# Tuning a minibinder against an archaeal threonyl-tRNA synthetase editing protein

The target is a threonyl-tRNA synthetase editing protein from Archaea.

Target sequence: MKLLMFHAKEFWYKPHAGLGDAAESDKITDAIVAFIHVEESDKDRVEEIVGKSAGNIQWLAKKNNTDKVVLHSFAHLSSSKAEPETADRIIQKIGEKLKKNLTAQTVPFGRFYEFSIHVFGQSLAKVFKDI

Starting minibinder: SEDEFDRYLRAFFRSLLSQAESGRSGARVEMISPDSFRITFAANGDNPGRFRTFLDVAAELLKRR

Folding the sequences together gives this model.
Amino acid sequence: MKLLMFHAKEFWYKPHAGLGDAAESDKITDAIVAFIHVEESDKDRVEEIVGKSAGNIQWLAKKNNTDKVVLHSFAHLSSSKAEPETADRIIQKIGEKLKKNLTAQTVPFGRFYEFSIHVFGQSLAKVFKDI
Amino acid sequence: SEDEFDRYLRAFFRSLLSQAESGRSGARVEMISPDSFRITFAANGDNPGRFRTFLDVAAELLKRR
Repeated sequence: MKLLMFHAKEFWYKPHAGLGDAAESDKITDAIVAFIHVEESDKDRVEEIVGKSAGNIQWLAKKNNTDKVVLHSFAHLSSSKAEPETADRIIQKIGEKLKKNLTAQTVPFGRFYEFSIHVFGQSLAKVFKDI
Repeated sequence: SEDEFDRYLRAFFRSLLSQAESGRSGARVEMISPDSFRITFAANGDNPGRFRTFLDVAAELLKRR
């Protein structure tokens, strides 16, 4: 799994114009935004991947003094990618684990979403993990 | 490692730019300060961003590492 995380001053997302419902849009301030690339081999170690991913996201949220997290599937960080259904399931499990002590949401899977992210300037506002 | 971070940040920007060039969306990267930036990935109809050269933005971000 490739995990690219940002501390966002502001993040918004909405369905691609003409293809979605405006009710599926949101705008979040002061959040960790995690772009998650689920890889093919991750299906064979789901519990480990979910635990390590959630742990890294929680760590970064604490370091940046926020309890807000947004998860976004982003299968463009390497040449290996899981099937869409597997990626969606793993990301939902990460979100469920995070919701135990953080305010977590997931950008809906399987639809084309537009977004904007304003990333803070500090060094811990930009973190990559290979899990 | 810092090399892995650099590689995957570049992959992220290249992917957004490639999707914008295919006509599915627009992509814009804006430097707010030397270390802070905004990425907008939006349809040409709702928030038509002006393209910036991906390489210029990537070069600016890498100077801060």

All structures and effects described here come from computation, and none has been measured in an experiment.

## 1. Ser36Ile

The starting design is the first template, meaning the best design so far. What happens when Ser36, on its second strand, becomes isoleucine?

Prediction: Computed binding goes down sharply. In the template, Ser36 hydrogen-bonds to the target's His118 and to the backbone of its Val119, whereas the variant cannot be placed reliably on the target. Isoleucine has no hydroxyl, so the loss of these bonds is a likely cause.

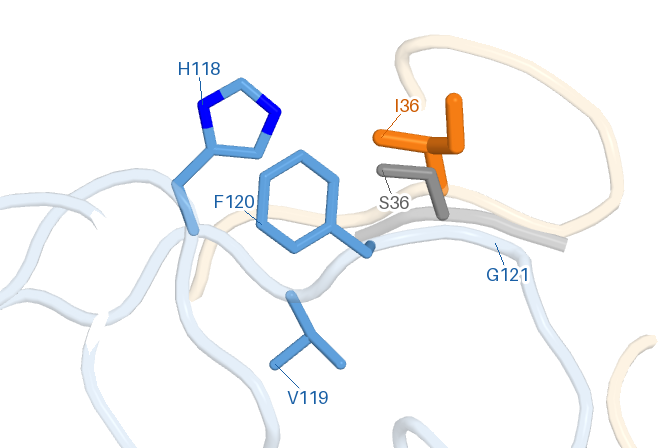
Ser36Ile, with the old side chain in gray, the new one in orange, and target residues His118, Val119, Phe120 and Gly121 in blue. Here and below, any dashes link polar atoms that lie close in one sampled model; only those that persist from model to model count as bonds in the text.

## 2. Phe37Leu

How does the binder respond to Phe37Leu, one step along the same strand?

Prediction: The swap is expected to reduce affinity greatly. Phe37 pairs its backbone with target Val119 and rests against target Val119 and Lys126. Leucine could make the same backbone bond, yet no dependable complex emerges, which suggests that the ring's size or flat shape matters.

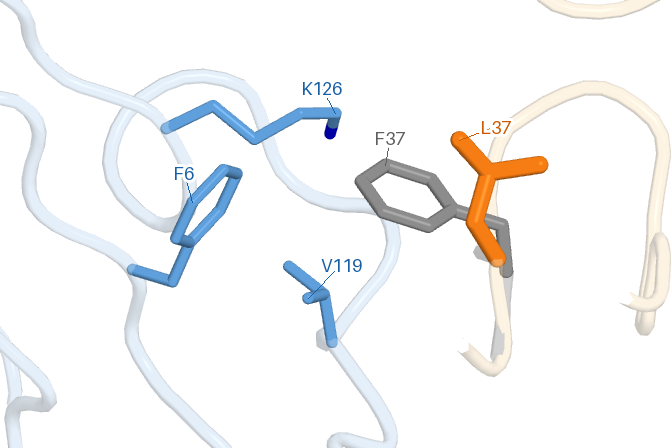
Phe37Leu beside target residues Phe6, Val119 and Lys126.

## 3. Ser36Tyr

Tyrosine carries a hydroxyl, as serine does. What does Ser36Tyr do on the second strand?

Prediction: This variant is predicted to bind far more weakly. Its position on the target is uncertain, leaving no trustworthy counterpart to serine's bonds with target His118 and Val119. Taken with the isoleucine result, this suggests that the site needs a small residue with its hydroxyl close to the backbone.

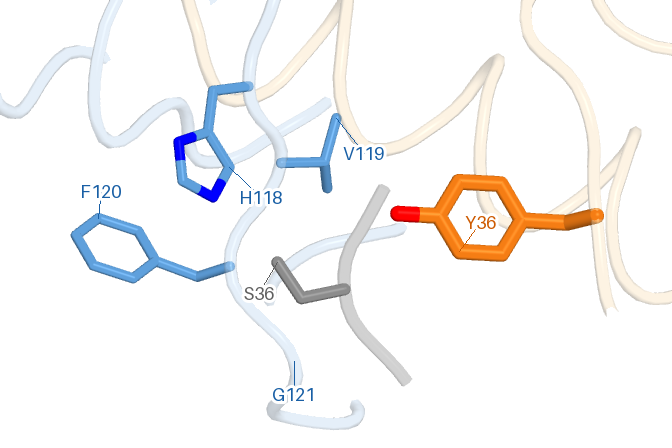
Ser36Tyr laid onto the template's pose, near target residues His118, Val119, Phe120 and Gly121.

## 4. Ser25Ile

What follows from Ser25Ile, in the loop after the binder's first helix?

Prediction: Computed binding goes up. Serine touches only Phe112 on the target, while isoleucine also reaches His16 and Glu114. The larger, branched side chain probably shields more of this partly aromatic surface from water. The variant becomes the template, carrying Ile25 forward.

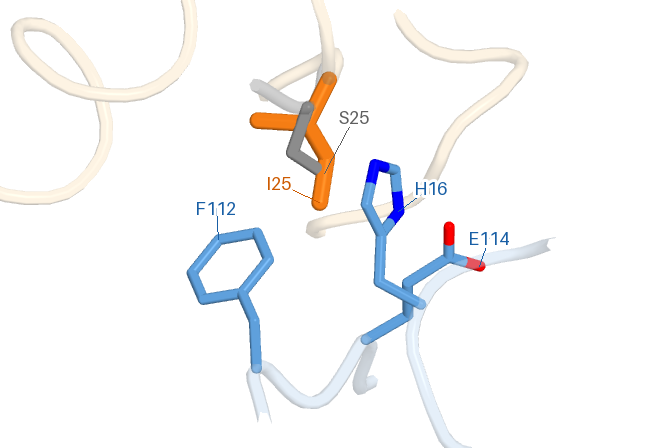
Ser25Ile with target residues His16, Phe112 and Glu114.

## 5. Arg38Phe

Arg38Phe trades a charge for a ring on the second strand. Which way does binding move?

Prediction: Expected affinity falls steeply. Arg38 both lies against target His118 and hydrogen-bonds to it, but with phenylalanine the model finds no convincing fit. A ring might stack on histidine, though it cannot supply arginine's hydrogen bond, and that may be the difference.

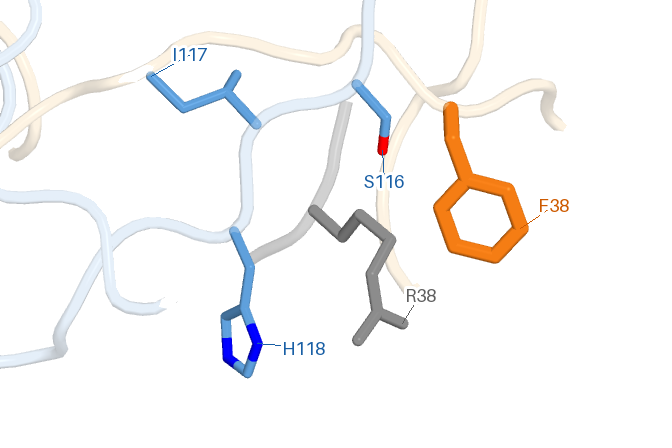
Arg38Phe superimposed on the template's pose, with target residues Ser116, Ile117 and His118.

## 6. Phe5Trp

What is the effect of enlarging a ring on the first helix with Phe5Trp?

Prediction: Computed binding stays about the same. Tryptophan keeps phenylalanine's contacts with target Leu4, Lys126, Val127 and Phe128, and adds target Phe6. Meanwhile, binder Leu9 loses touch with that same Phe6, so the gain and loss may cancel. The template keeps Phe5.

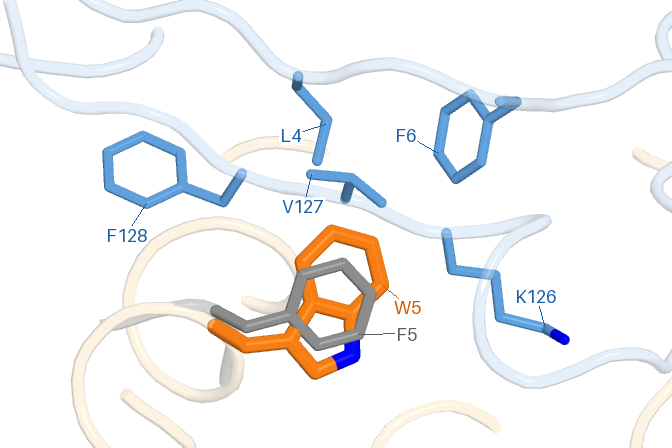
Phe5Trp among target residues Leu4, Phe6, Lys126, Val127 and Phe128.

## 7. Phe12Leu

Further along the first helix, how does Phe12Leu fare?

Prediction: The variant is predicted to bind more weakly. Phe12 sits in a hydrophobic cluster formed by the target's Leu4, Phe6, Phe35, Phe74 and Phe115. Of these, leucine reaches only Leu4 and Phe74. Binder Phe5 picks up target Phe6, but apparently cannot make up for a less completely filled pocket.

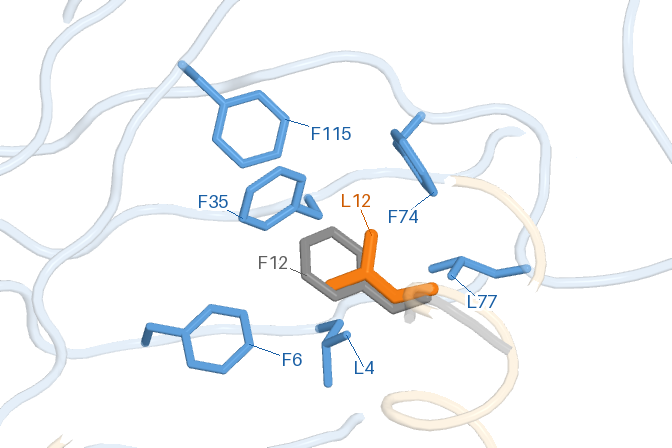
Phe12Leu with target residues Leu4, Phe6, Phe35, Phe74, Leu77 and Phe115.

## 8. Thr40Ile

Threonine and isoleucine are both branched residues common in strands. What comes of Thr40Ile on the second strand?

Prediction: It is expected to reduce affinity severely. Thr40 touches target Ser116 and hydrogen-bonds to it, while the variant has no well-defined binding position. Since the branching is preserved, the missing hydroxyl or the added bulk is the likelier explanation.

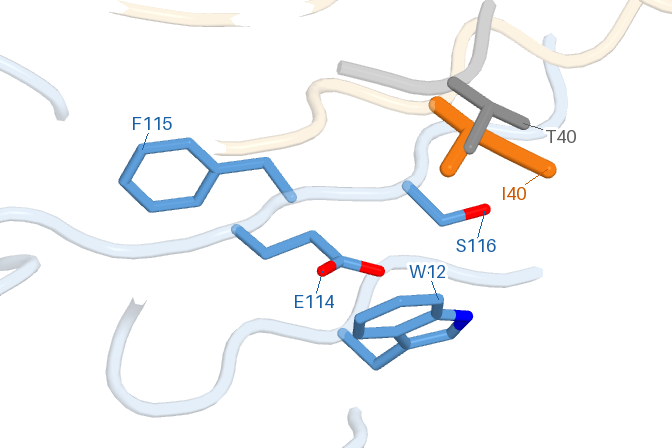
Thr40Ile near target residues Trp12, Glu114, Phe115 and Ser116.

## 9. Leu16Gln

What if Leu16Gln places an amide on the first helix?

Prediction: Computed binding drops a long way. Leu16 nestles against target Phe74 and Phe115, and with glutamine the complex is no longer modelled reliably. Burying an amide among these rings probably strips it of water without offering hydrogen-bond partners in return.

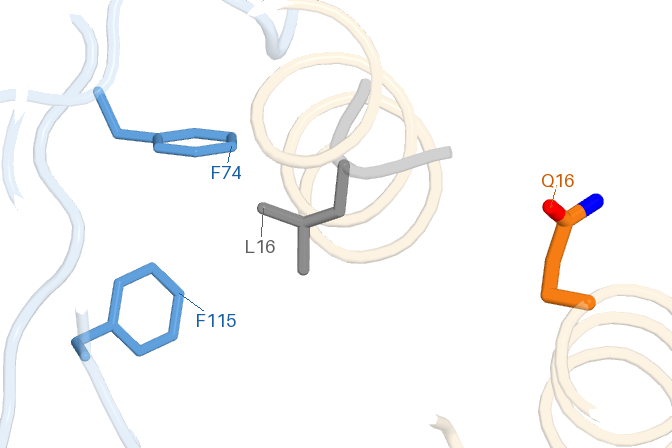
Leu16Gln laid onto the template's pose, beside target Phe74 and Phe115.

## 10. Ile39Phe

Ile39Phe exchanges one hydrophobic residue for another on the second strand. What is the result?

Prediction: Much weaker binding is predicted. Ile39 uses its backbone to hydrogen-bond with target Ser116 and Ile117, and also leans on Ile117. The variant gives no credible arrangement, perhaps because the longer, rigid ring crowds the place where binder and target strands pair.

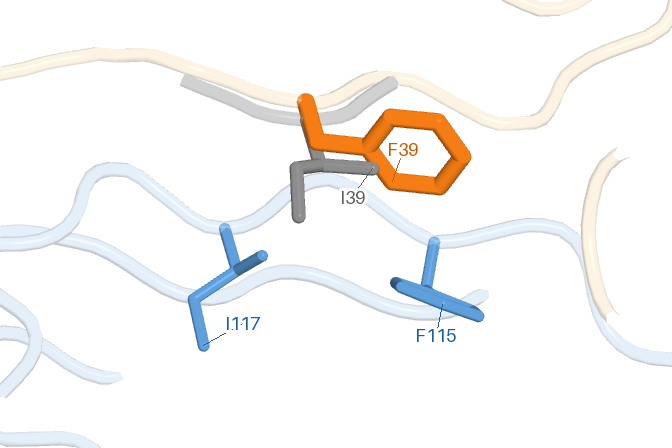
Ile39Phe next to target Phe115 and Ile117.

## 11. Glu4Met, Phe12Ala, Phe41Ser and Ala43Tyr

How do Glu4Met and Phe12Ala on the first helix combine with Phe41Ser on the second strand and Ala43Tyr in the following loop?

Prediction: Together they are expected to reduce affinity greatly. In the template, Glu4 touches target Phe128 near the like-charged Asp130, and Phe12 fills the hydrophobic cluster. Binder Phe41 meets target Phe112 and Phe115, and the backbone of Ala43 bonds to target Glu114. The variant's placement is unreliable. Removing the rings is a plausible cause, but no swap is isolated here.

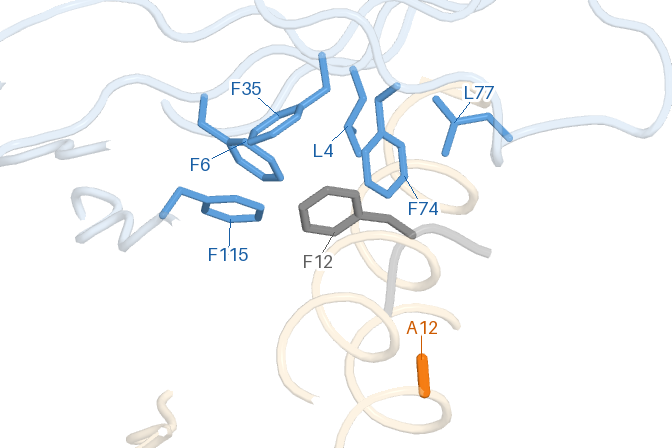
Phe12Ala overlaid on the template's pose, with target residues including Leu4, Phe6, Phe35 and Phe74.

## 12. Phe5His, Tyr8Ile, Arg38Tyr and Arg65Gln

What about Phe5His and Tyr8Ile on the first helix, with Arg38Tyr on the second strand and Arg65Gln at the chain's end?

Prediction: Computed binding goes down heavily. The template's Phe5 and Tyr8 flank target Phe128, with Tyr8 also reaching target Lys2 and Leu77. Binder Arg38 bonds to target His118, while Arg65 only grazes target Lys126. The variant yields no trustworthy complex, so the loss cannot be divided among the swaps.

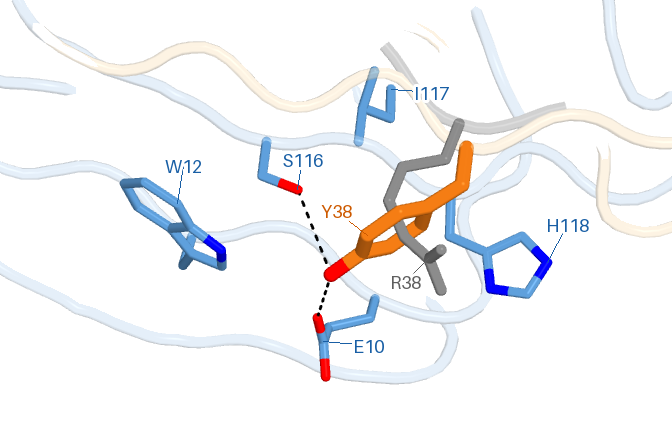
Arg38Tyr with target residues Glu10, Trp12, Ser116, Ile117 and His118.

## 13. Phe41Met

What happens when Phe41Met replaces a ring on the second strand with a flexible chain?

Prediction: The variant is predicted to bind more tightly. Methionine keeps the backbone pairing and packing with target Phe115 but gives up target Phe112. Binder Leu62 takes over from Phe37 against target Lys126, and binder Ala42 leaves target Glu114. These contacts do not clearly explain the gain, though a pliable side chain may settle more easily here. Met41 joins Ile25 in the template.

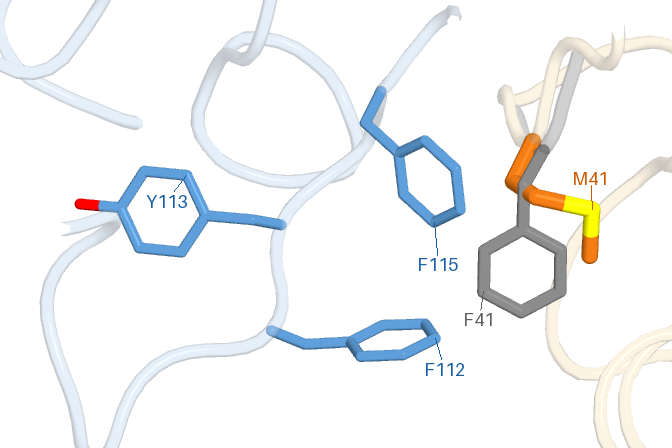
Phe41Met beside target residues Phe112, Tyr113 and Phe115.

## 14. Phe12Leu, Arg24Ser, Phe37Tyr and Thr40Val

Where does binding go with Phe12Leu on the first helix, Arg24Ser in the next loop, and Phe37Tyr and Thr40Val on the second strand?

Prediction: Modelled affinity is far lower. The template has Phe12 in the hydrophobic cluster, Arg24's backbone bonded to target His16, Phe37 paired with target Val119, and Thr40 against target Trp12 and Ser116. No new contacts can be assigned with confidence. Phe12Leu is unfavorable alone in variant 7, and valine lacks threonine's hydroxyl, so several losses may add up.

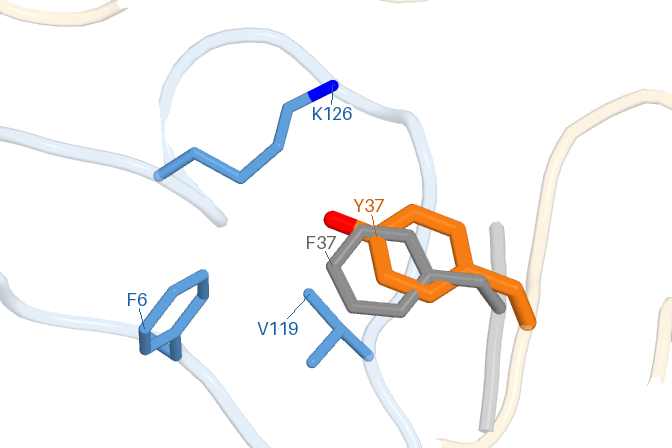
Phe37Tyr near target residues Phe6, Val119 and Lys126.

## 15. Phe12Ala

What does Phe12Ala do to the first helix's grip when it is the only swap?

Prediction: Computed binding falls sharply. The template's ring contacts target Leu4, Phe6, Phe35 and Phe74, and without it the binder finds no clear seat. Leucine's plain loss and alanine's large one suggest that the penalty grows as this pocket empties.

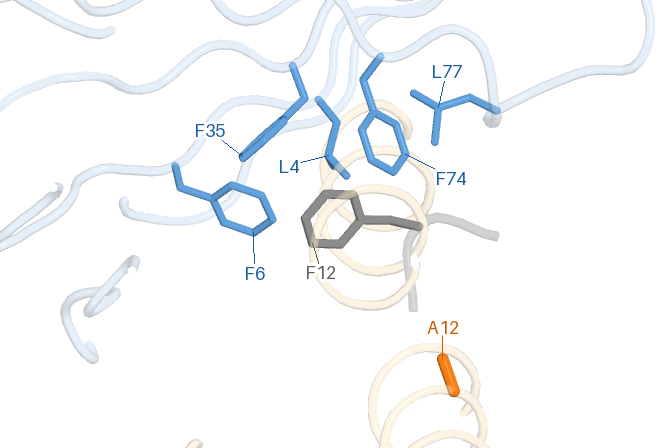
Phe12Ala laid onto the template's pose, among target Leu4, Phe6, Phe35, Phe74 and Leu77.

## 16. Leu9Met, Phe12Ala, Arg24Met and Asp35Ser

Suppose Leu9Met and Phe12Ala on the first helix come with the loop swaps Arg24Met and Asp35Ser. What then?

Prediction: This combination is predicted to bind much more weakly. Ala12 retains only target Phe74. Met9 adds target Leu4 to its Phe6 contact, Met24 keeps the backbone bond to target His16, and Ser35 gains a bond to the backbone of target Gly121.

Elsewhere, gains include a bond from binder Ser15 to target His76, but Ser15 and Leu16 lose target Phe74, and binder Phe5 loses target Phe128. Scattered new contacts seem unable to replace a well-filled hydrophobic center.

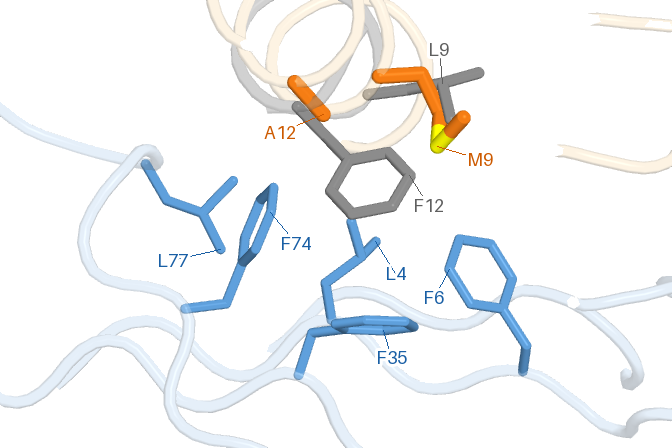
Phe12Ala and Leu9Met with target residues Leu4, Phe6, Phe35, Phe74 and Leu77.

## 17. Ala11Arg, Ser15Ala, Asp35Gly and Ala58Val

How does the binder fare with Ala11Arg and Ser15Ala on the first helix, Asp35Gly just before the second strand, and Ala58Val on the second helix?

Prediction: The set is expected to enhance affinity greatly. Arg11 keeps alanine's contact with target Leu77 and adds a hydrogen bond to that residue's backbone. Ala15 touches target Phe74 and His76, as serine does. Gly35 loses target Gly121 but keeps its backbone bond to target Lys126. Position 58 has no lasting target contact before or after, and binder Arg24 gains packing against target Phe112.

The new bond may help, and glycine may ease the turn, but no single swap can take the credit. All four enter the template.

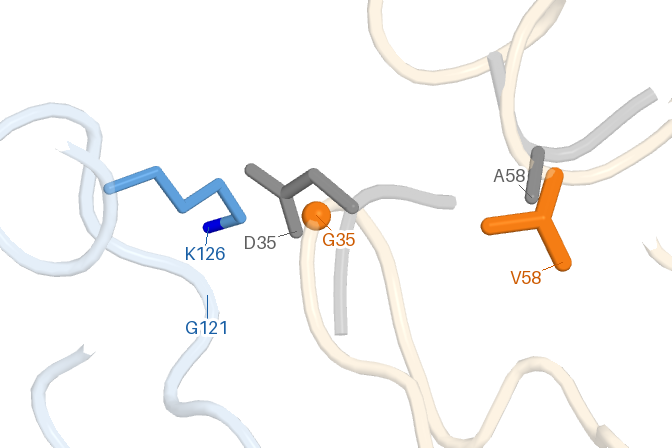
Asp35Gly and Ala58Val, with target residues Gly121 and Lys126.

## 18. Arg65Gln

What does Arg65Gln do on its own, at the binder's C-terminus?

Prediction: Computed binding goes down steeply. In this template, Arg65 hydrogen-bonds to the backbone of target Gly121, despite lying near the target's positive Lys126. Glutamine removes that like-charge pairing but holds no steady contact. Binder Leu61 replaces Leu62 against Lys126, and binder Phe5 loses target Leu4. Arginine's reach and hydrogen bond seem to outweigh any repulsion, and Arg65 stays.

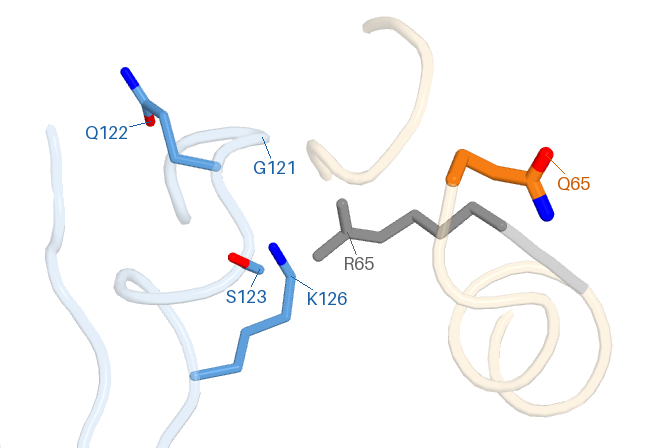
Arg65Gln near target residues Gly121, Gln122, Ser123 and Lys126.

## The resulting design

The best design overall is variant 17, which is predicted to bind far more tightly than the start, with a confidently modelled interface. It carries Ala11Arg, Ser15Ala, Ser25Ile, Asp35Gly, Phe41Met and Ala58Val.

Final sequence: SEDEFDRYLRRFFRALLSQAESGRIGARVEMISPGSFRITMAANGDNPGRFRTFLDVVAELLKRR

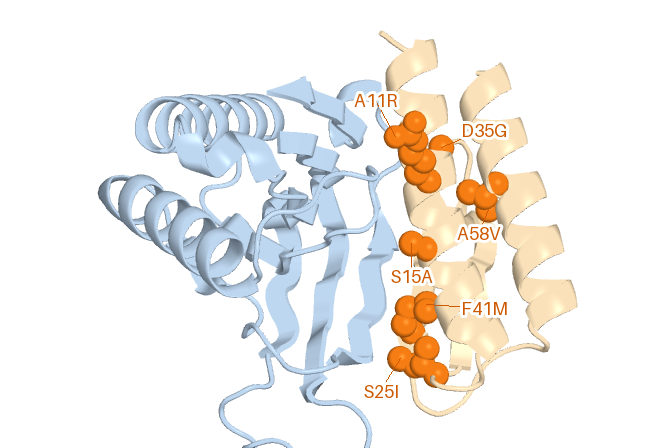
The whole final complex, with the target in pale blue, the binder in pale orange, and side chains that differ from the start as orange spheres.

## What this target wants from a binder

The predictions favor a helix that presents a hydrophobic face to the target's Leu4, Phe6, Phe35, Phe74 and Phe115. Binder position 12 does best with phenylalanine among the residues tried, and position 16 prefers leucine to a polar amide. Position 5 accepts either phenylalanine or tryptophan.

They also favor a strand that pairs its backbone with target Phe115, Ile117 and Val119. Its side chains alternate in character: polar Ser36, Arg38 and Thr40 hydrogen-bond to target His118 or Ser116, while Phe37, Ile39 and Met41 are hydrophobic. Shape appears to count too, since leucine at 37 and phenylalanine at 39 sharply lower computed binding, and methionine outperforms phenylalanine at 41.

Around the edges, the models prefer isoleucine to serine at 25, against target Phe112 and Glu114, and an arginine at 65 that reaches target Gly121. Binder Arg11, Ala15, Gly35 and Val58 are supported only as a group.

The predictions argue against shrinking binder Phe12, making position 16 polar, replacing the strand's polar side chains with bulky hydrophobic or aromatic ones, and removing a charge merely because a like charge lies nearby.